User: The target is an mRNA interferase from Candidatus Desulforudis audaxviator, with this sequence: MEIKRGDVFLVNFNPARGSEQAGCRPAVVVQNDVGNKYGPTTIVIAVTTTLKDYPFLVKLSAGEGGLEKDSTANAAQVLTVDKLRLVRKLGNLTSEKMREINRALAVSLGLTLGETQD

The starting design is a 91-residue minibinder: MKTKIEKLAERLLRDAKRFAKKGYPGLPEAVAQGKAEMVFGGLGDVVLDVINEQSKEKYTMEDYEEAMKEASKILIKKYGSFKKFIKAVRS

A model of the two together, with the target as the first chain:
Amino acid sequence: MEIKRGDVFLVNFNPARGSEQAGCRPAVVVQNDVGNKYGPTTIVIAVTTTLKDYPFLVKLSAGEGGLEKDSTANAAQVLTVDKLRLVRKLGNLTSEKMREINRALAVSLGLTLGETQD
Amino acid sequence: MKTKIEKLAERLLRDAKRFAKKGYPGLPEAVAQGKAEMVFGGLGDVVLDVINEQSKEKYTMEDYEEAMKEASKILIKKYGSFKKFIKAVRS
Repeated sequence: MEIKRGDVFLVNFNPARGSEQAGCRPAVVVQNDVGNKYGPTTIVIAVTTTLKDYPFLVKLSAGEGGLEKDSTANAAQVLTVDKLRLVRKLGNLTSEKMREINRALAVSLGLTLGETQD
Repeated sequence: MKTKIEKLAERLLRDAKRFAKKGYPGLPEAVAQGKAEMVFGGLGDVVLDVINEQSKEKYTMEDYEEAMKEASKILIKKYGSFKKFIKAVRS
């Protein structure tokens, strides 16, 4: 199964440890493609139907990535998952949407402007 | 005076230490080692985008890959392996 950064998959979040969510839900692949090609795991962010405006939430319109409803990618829910948990590819996101997701991940991971190397 | 790649490699090492020490938000303790390894390389697209927004110098993915090789050499020389690096930073 080929997995690329920006793909949207239905992911089986079986019994979670800690803050992981249970059940099958959409998620966006955010791991780089070298890791996706050669590793046994990938990195995803969860997709929910929450529509609030937070800097770590990215809005996805119905139809984007194969999603049936307006949704939100939650860059605060960064999860490493076994590739076997990826049930089905729903679609993929544009490069422009992935740049929005990169910015949201930078916020959630604390890579903001105030943490530059100087 | 440090080269362009050396500056980037040092930034990547500093970021890797930060993530190894704190982990990702919501990360279970047992997964922290694997996620620090993934952030060091797995979320390189995010790290590069952030660096390029903050820096007058713009780096390509080729620059990032070269800097990662350099950072990996430094890390292995100092700690012996990535797993040992994670343990040292988190202890």

How does it sit on the target?

Reply: It has no reliably predicted position. Every structure and outcome here reflects a computer model's picture of the interface, not a laboratory measurement. Each step is compared with the parent sequence, meaning the best design so far.

User: What does G23->Q do in the binder's first helix?

Reply: It is predicted to be very helpful, and the variant becomes the parent sequence. The binder now takes a definite position, with Q23 grazing target A76 and V78. So little contact hardly explains the gain; replacing flexible glycine may instead steady the helix.

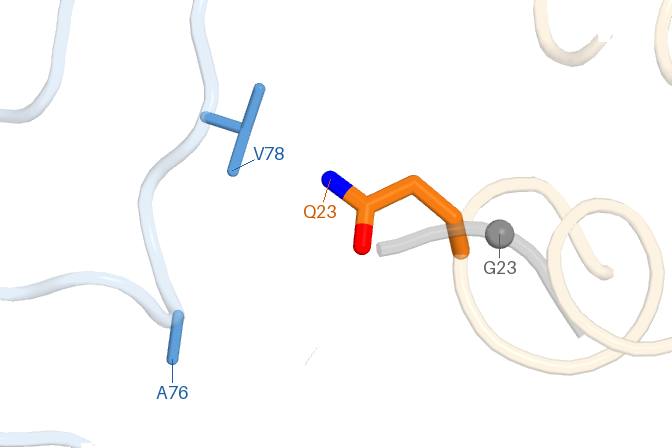
G23->Q near target A76 and V78, with the old binder laid onto the new pose, the old residue gray, the new orange and the target's blue. Throughout, dashed lines are the polar contacts of just the one model drawn; the text follows the consensus of the predictions, so the two can differ.

User: And L43->N, in the loop after the second helix?

Reply: That variant is predicted to bind much more weakly. Binder L43 rests against target V30, I43 and L109, whereas with asparagine the binder cannot be placed reliably. A polar amide probably suits this hydrophobic patch poorly, and leucine stays.

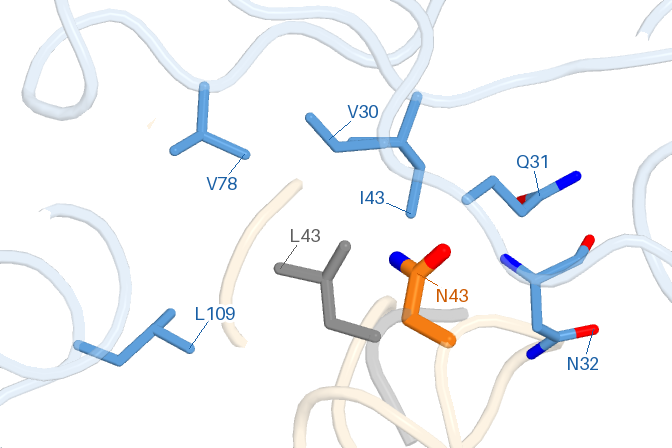
L43->N laid onto the earlier pose, near target V30, I43 and L109.

User: What about G44->P, where the third helix begins?

Reply: This substitution is predicted to be helpful and is carried forward. Glycine only brushes target N32, while proline sits against it. Binder R18 gains a hydrogen bond to the backbone of target G110, although binder G41 loses its backbone bond to N32. Proline often suits the start of a helix, so both rigidity and added contact may contribute.

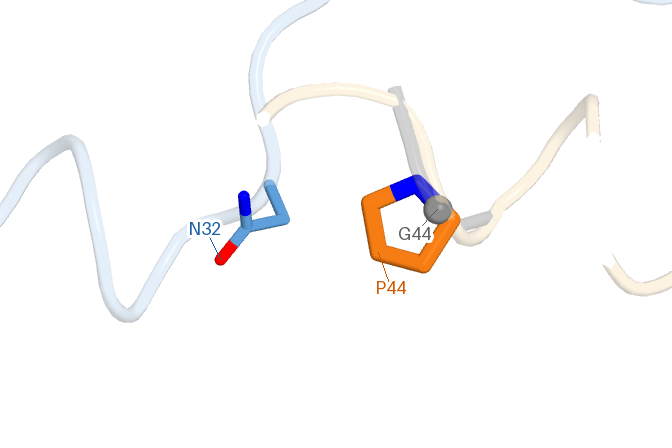
G44->P beside target N32.

User: How does K22->H/V39->I fare, across the first and second helices?

Reply: It is predicted to bind more tightly, so both substitutions join the parent sequence. Neither residue at binder position 22 keeps a steady target contact. Binder V39 skims target I43, V78, T80 and L109, while I39 nestles against I43 and V78, and binder F19 now reaches V78 too. Isoleucine's extra carbon may fill the space better, but neither substitution is tested alone.

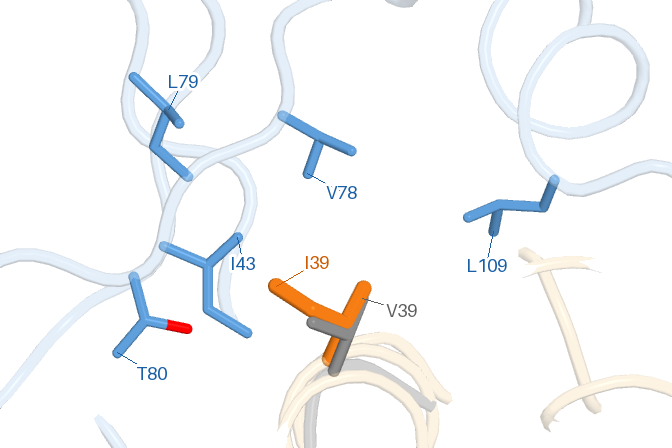
V39->I with target I43, V78, T80 and L109.

User: What happens with L43->F in the loop?

Reply: It is predicted to be very harmful and is dropped. Leucine fits against target V30 and I43, but phenylalanine leaves the binder without a dependable placement. Hydrophobicity alone seems insufficient, and the ring may be too bulky.

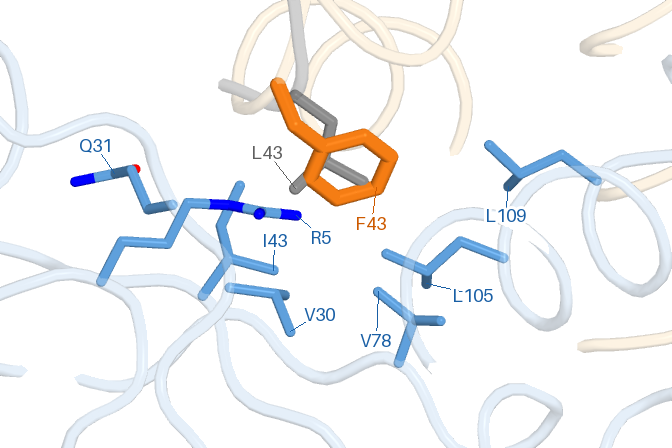
L43->F among target V30, I43, L105 and L109.

User: And G42->N, at the end of the second helix?

Reply: The design is predicted to bind much more weakly, so glycine stays. The backbone of binder G42 hydrogen-bonds with target N32, including its backbone; with asparagine, no clear arrangement emerges. This close approach may need glycine's small size or its unusual backbone angles.

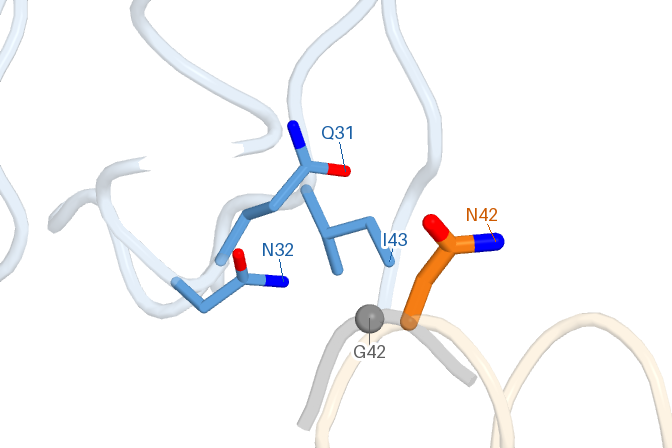
G42->N near target Q31, N32 and I43.

User: What does Q54->H do in the third helix?

Reply: It is predicted to be harmful and is not kept. Glutamine hydrogen-bonds to the backbone of target L111, while histidine merely brushes target E115. The stiffer ring probably cannot put a donor where the flexible amide does.

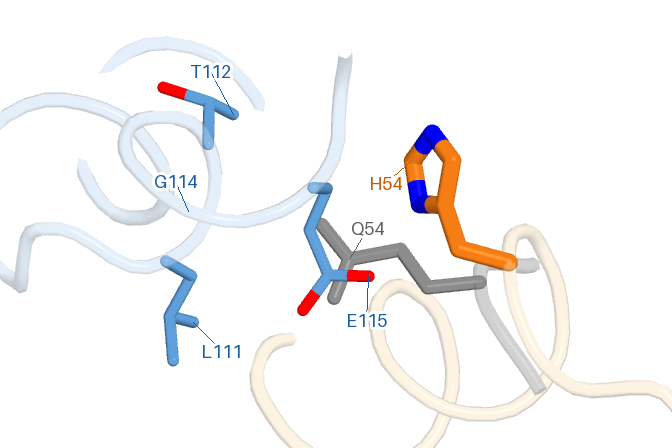
Q54->H with target L111, T112, G114 and E115.

User: How about D45->E, early in that helix?

Reply: This is predicted to be harmless but no improvement, so the parent sequence stands. Aspartate lies against target R5 and forms a salt bridge with it. Glutamate does both and also reaches target N32, suggesting that extra length is tolerated without being useful.

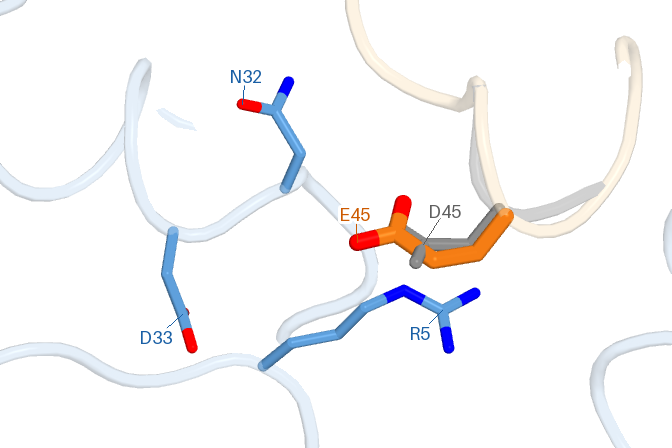
D45->E beside target R5, N32 and D33.

User: What comes of F40->M in the second helix?

Reply: It is predicted to be very harmful, and F40 stays. The ring presses against target L109 and L111, while methionine makes no lasting contact. Binder F19 also loses target V78, and binder I39 loses target I43, so the ring may support the surrounding cluster. A new salt bridge between binder R14 and target E115 does not compensate.

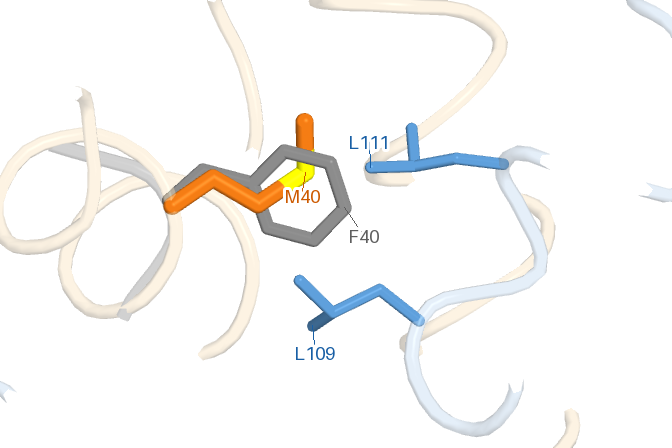
F40->M near target L109 and L111.

User: And F40->L/L43->V, in that helix and the following loop?

Reply: The pair is predicted to bind much more weakly and is discarded. Binder position 40 keeps target L109 but loses L111, while position 43 keeps target V30 but loses I43. Binder D45 also stops resting against target R5. Both smaller side chains seem to underfill the interface, though their effects cannot be separated.

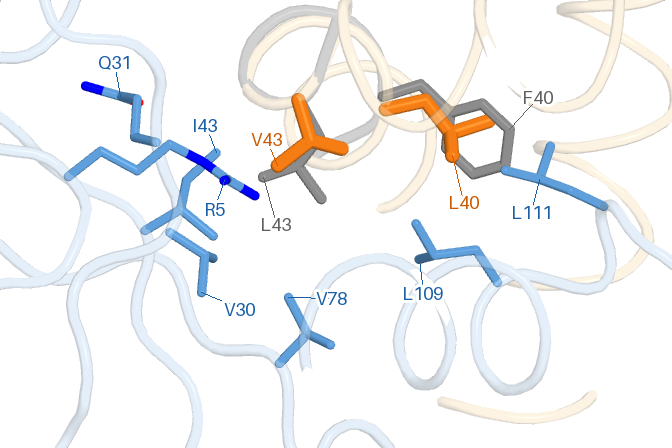
F40->L/L43->V with target V30, I43, L109 and L111.

User: What does D45->N do in the third helix?

Reply: It is predicted to be harmless, leaving things about level, and D45 is retained. Asparagine still lies against target R5, with a hydrogen bond replacing the salt bridge. A negative charge therefore appears dispensable if a polar contact remains.

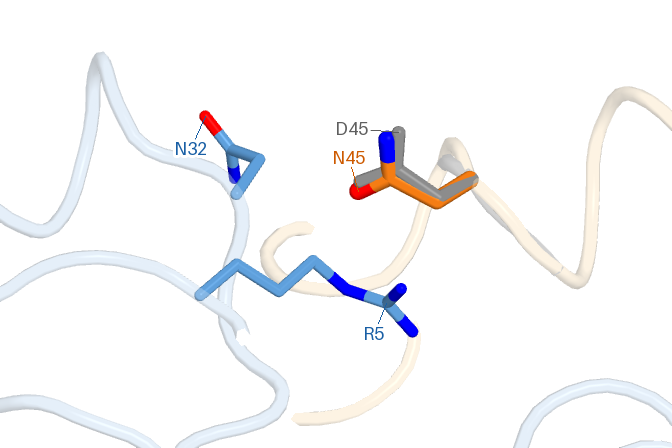
D45->N beside target R5 and N32.

User: How does F19->L fare in the first helix?

Reply: This step is predicted to be very harmful, so F19 remains. Phenylalanine spans target V78 and L109, whereas leucine reaches only L109. The salt bridge between binder D45 and target R5 also disappears. The ring's reach probably matters for covering both hydrophobic residues.

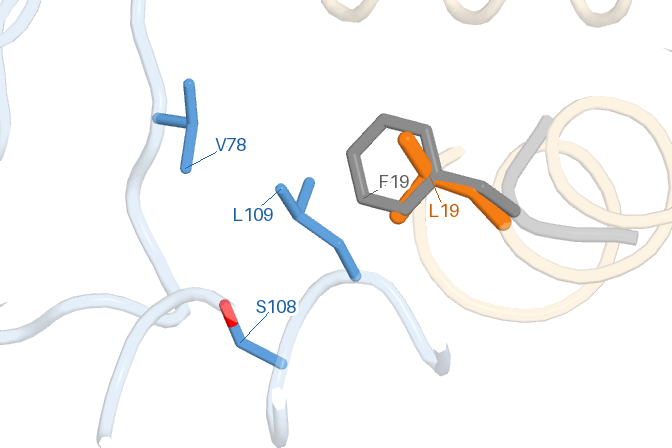
F19->L with target V78, S108 and L109.

User: And its neighbor, R18->E?

Reply: The variant is predicted to bind more weakly and is set aside. Arginine hydrogen-bonds to the backbone of target G110, while glutamate finds no steady partner. A backbone carbonyl needs a donor, which the shorter, negative side chain lacks, and that likely explains the loss.

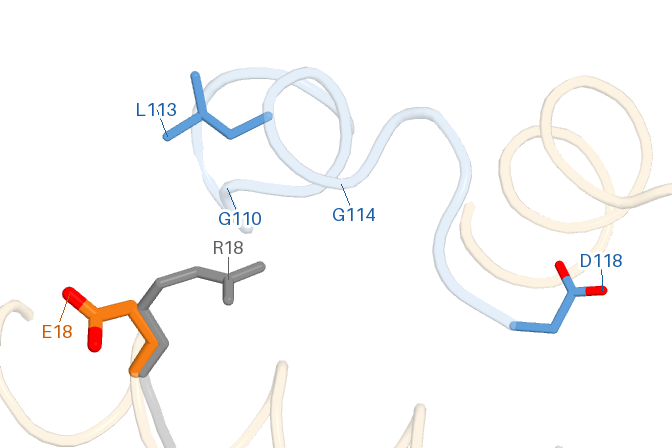
R18->E near target G110, L113, G114 and D118.

User: What about G42->H, at the end of the second helix?

Reply: It is predicted to be very harmful and is not adopted. Histidine preserves glycine's backbone bonds with target N32 and adds contact with target Q31 and I43, while binder F19 loses target V78. These contacts do not readily explain so large a drop. As with asparagine, a side chain may strain the turn.

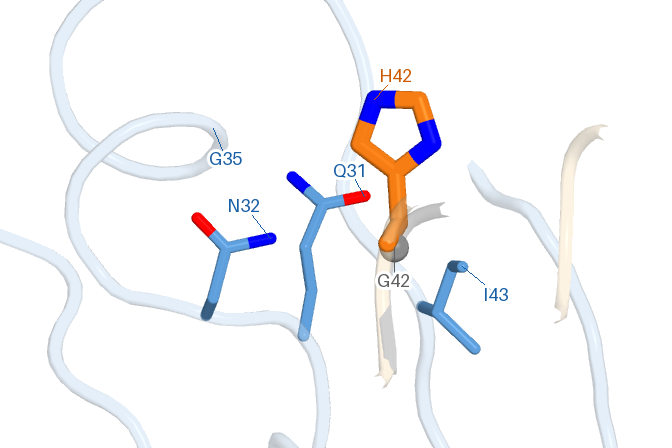
G42->H with target Q31, N32, G35 and I43.

User: What happens with F19->M/F40->W, in the first and second helices?

Reply: That design is predicted to bind much more weakly, so both phenylalanines stay. In the parent sequence they cover target V78, L109 and L111 between them; the variant has no trustworthy placement. Changing their shapes may disrupt the cluster, but neither substitution can be blamed alone.

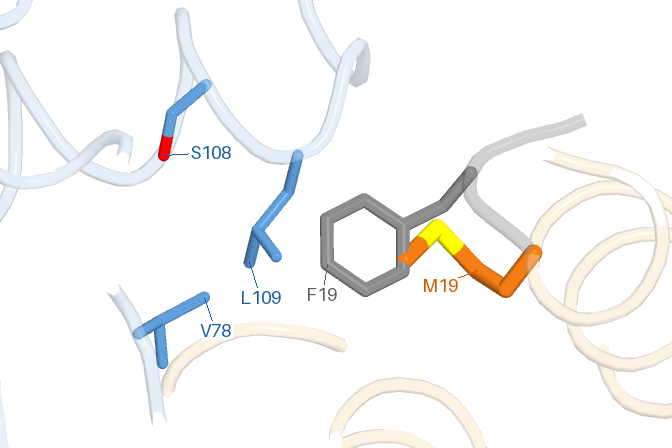
F19->M laid onto the earlier pose, near target V78, S108 and L109.

User: And R11->Q, earlier in the first helix?

Reply: It is predicted to be harmful and is left out. Arginine grazes target L111 and G114, while glutamine hydrogen-bonds to target T112. Binder D15 gains a bond to the T112 backbone and binder D49 one to target N102, but binder Q54 loses its bond to the L111 backbone. That loss may outweigh the gains, though the contacts do not settle it.

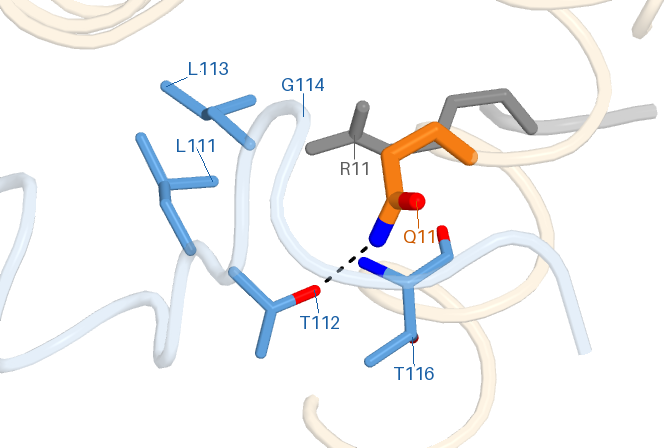
R11->Q near target L111, T112 and G114.

User: What does D45->G do in the third helix?

Reply: The binder is predicted to bind more weakly, so aspartate stays. Glycine gives up the contact with target R5, while binder L43 loses target I43 and binder V46 loses target A106. Since glutamate and asparagine are tolerated, the cost may come from losing a side chain that reaches R5, or from loosening the helix.

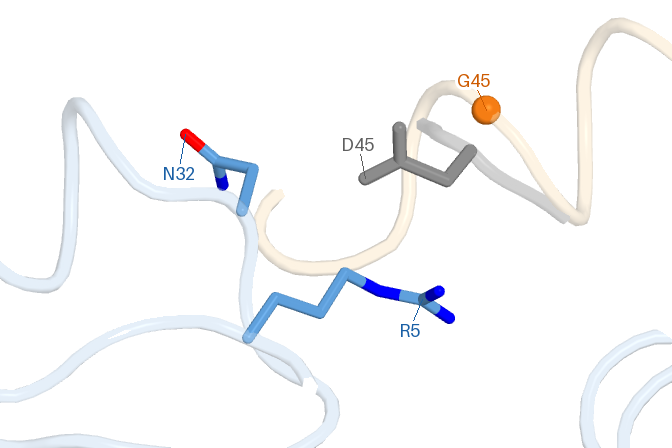
D45->G beside target R5 and N32.

User: How does I39->W/D45->E fare, in the second and third helices?

Reply: It is predicted to be very harmful and is dropped. In the parent sequence, I39 meets target I43 and V78, and D45 pairs with target R5; the variant's position is uncertain. Because D45->E alone is predicted to be harmless, tryptophan is the likely cause, probably through crowding.

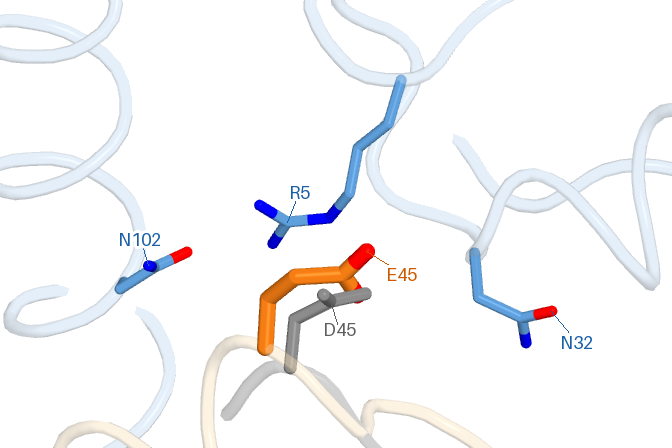
D45->E with target R5, N32 and N102.

User: And D15->W in the first helix?

Reply: This substitution is predicted to be harmful, and the parent sequence is unchanged. Both side chains lie against target L111. However, binder L43 trades target I43 for L109, and binder Q54 loses its bond to the L111 backbone. The large ring may nudge the binder out of its fit.

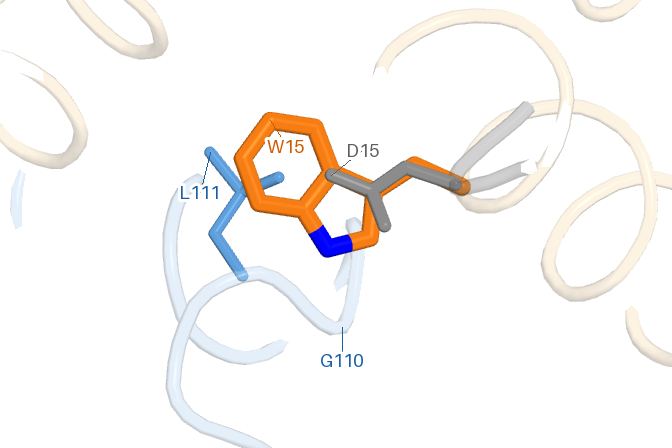
D15->W near target G110 and L111.

User: Which design comes out best overall?

Reply: The one carrying K22->H/G23->Q/V39->I/G44->P. It is predicted to bind much more tightly than the start, with a confidently modelled interface. Its sequence is: MKTKIEKLAERLLRDAKRFAKHQYPGLPEAVAQGKAEMIFGGLPDVVLDVINEQSKEKYTMEDYEEAMKEASKILIKKYGSFKKFIKAVRS

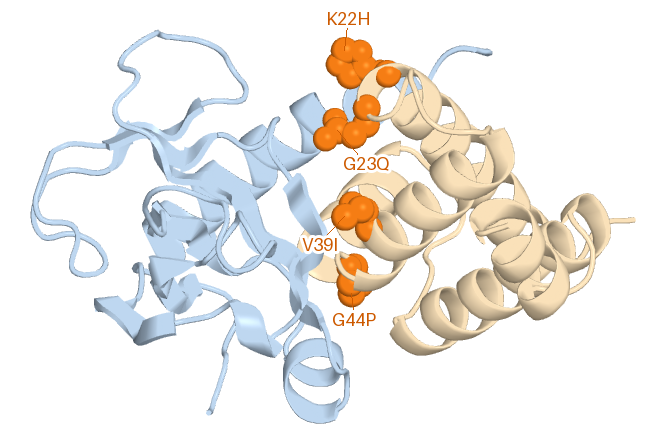
The final complex, with the target pale blue, the binder pale orange and the side chains changed by K22->H/G23->Q/V39->I/G44->P as orange spheres.

User: So what does this target want from a binder?

Reply: The predictions favor closely fitted hydrophobic side chains over target V30, I43, V78, L109 and L111. On the binder, that means phenylalanine at 19 and 40, leucine at 43 and a medium-sized branched residue at 39. Binder V46 adds contact with target N102, L105 and A106, and binder V47 and V50 with L111, though these valines are never varied.

Around that core, they favor glycine at binder position 42 for backbone pairing with target N32, proline at 44, and glutamine over glycine at 23. Binder R18 and Q54 supply hydrogen bonds to the target backbone at G110 and L111. Binder position 45 does best with a polar side chain that reaches target R5, charged or not.

The predictions disfavor shrinking the core's phenylalanines, making binder position 43 polar, putting bulky rings at 15, 39 or 43, replacing G42, and removing the donors that reach the target backbone. Extra contacts elsewhere do not appear to make up for disturbing that fit.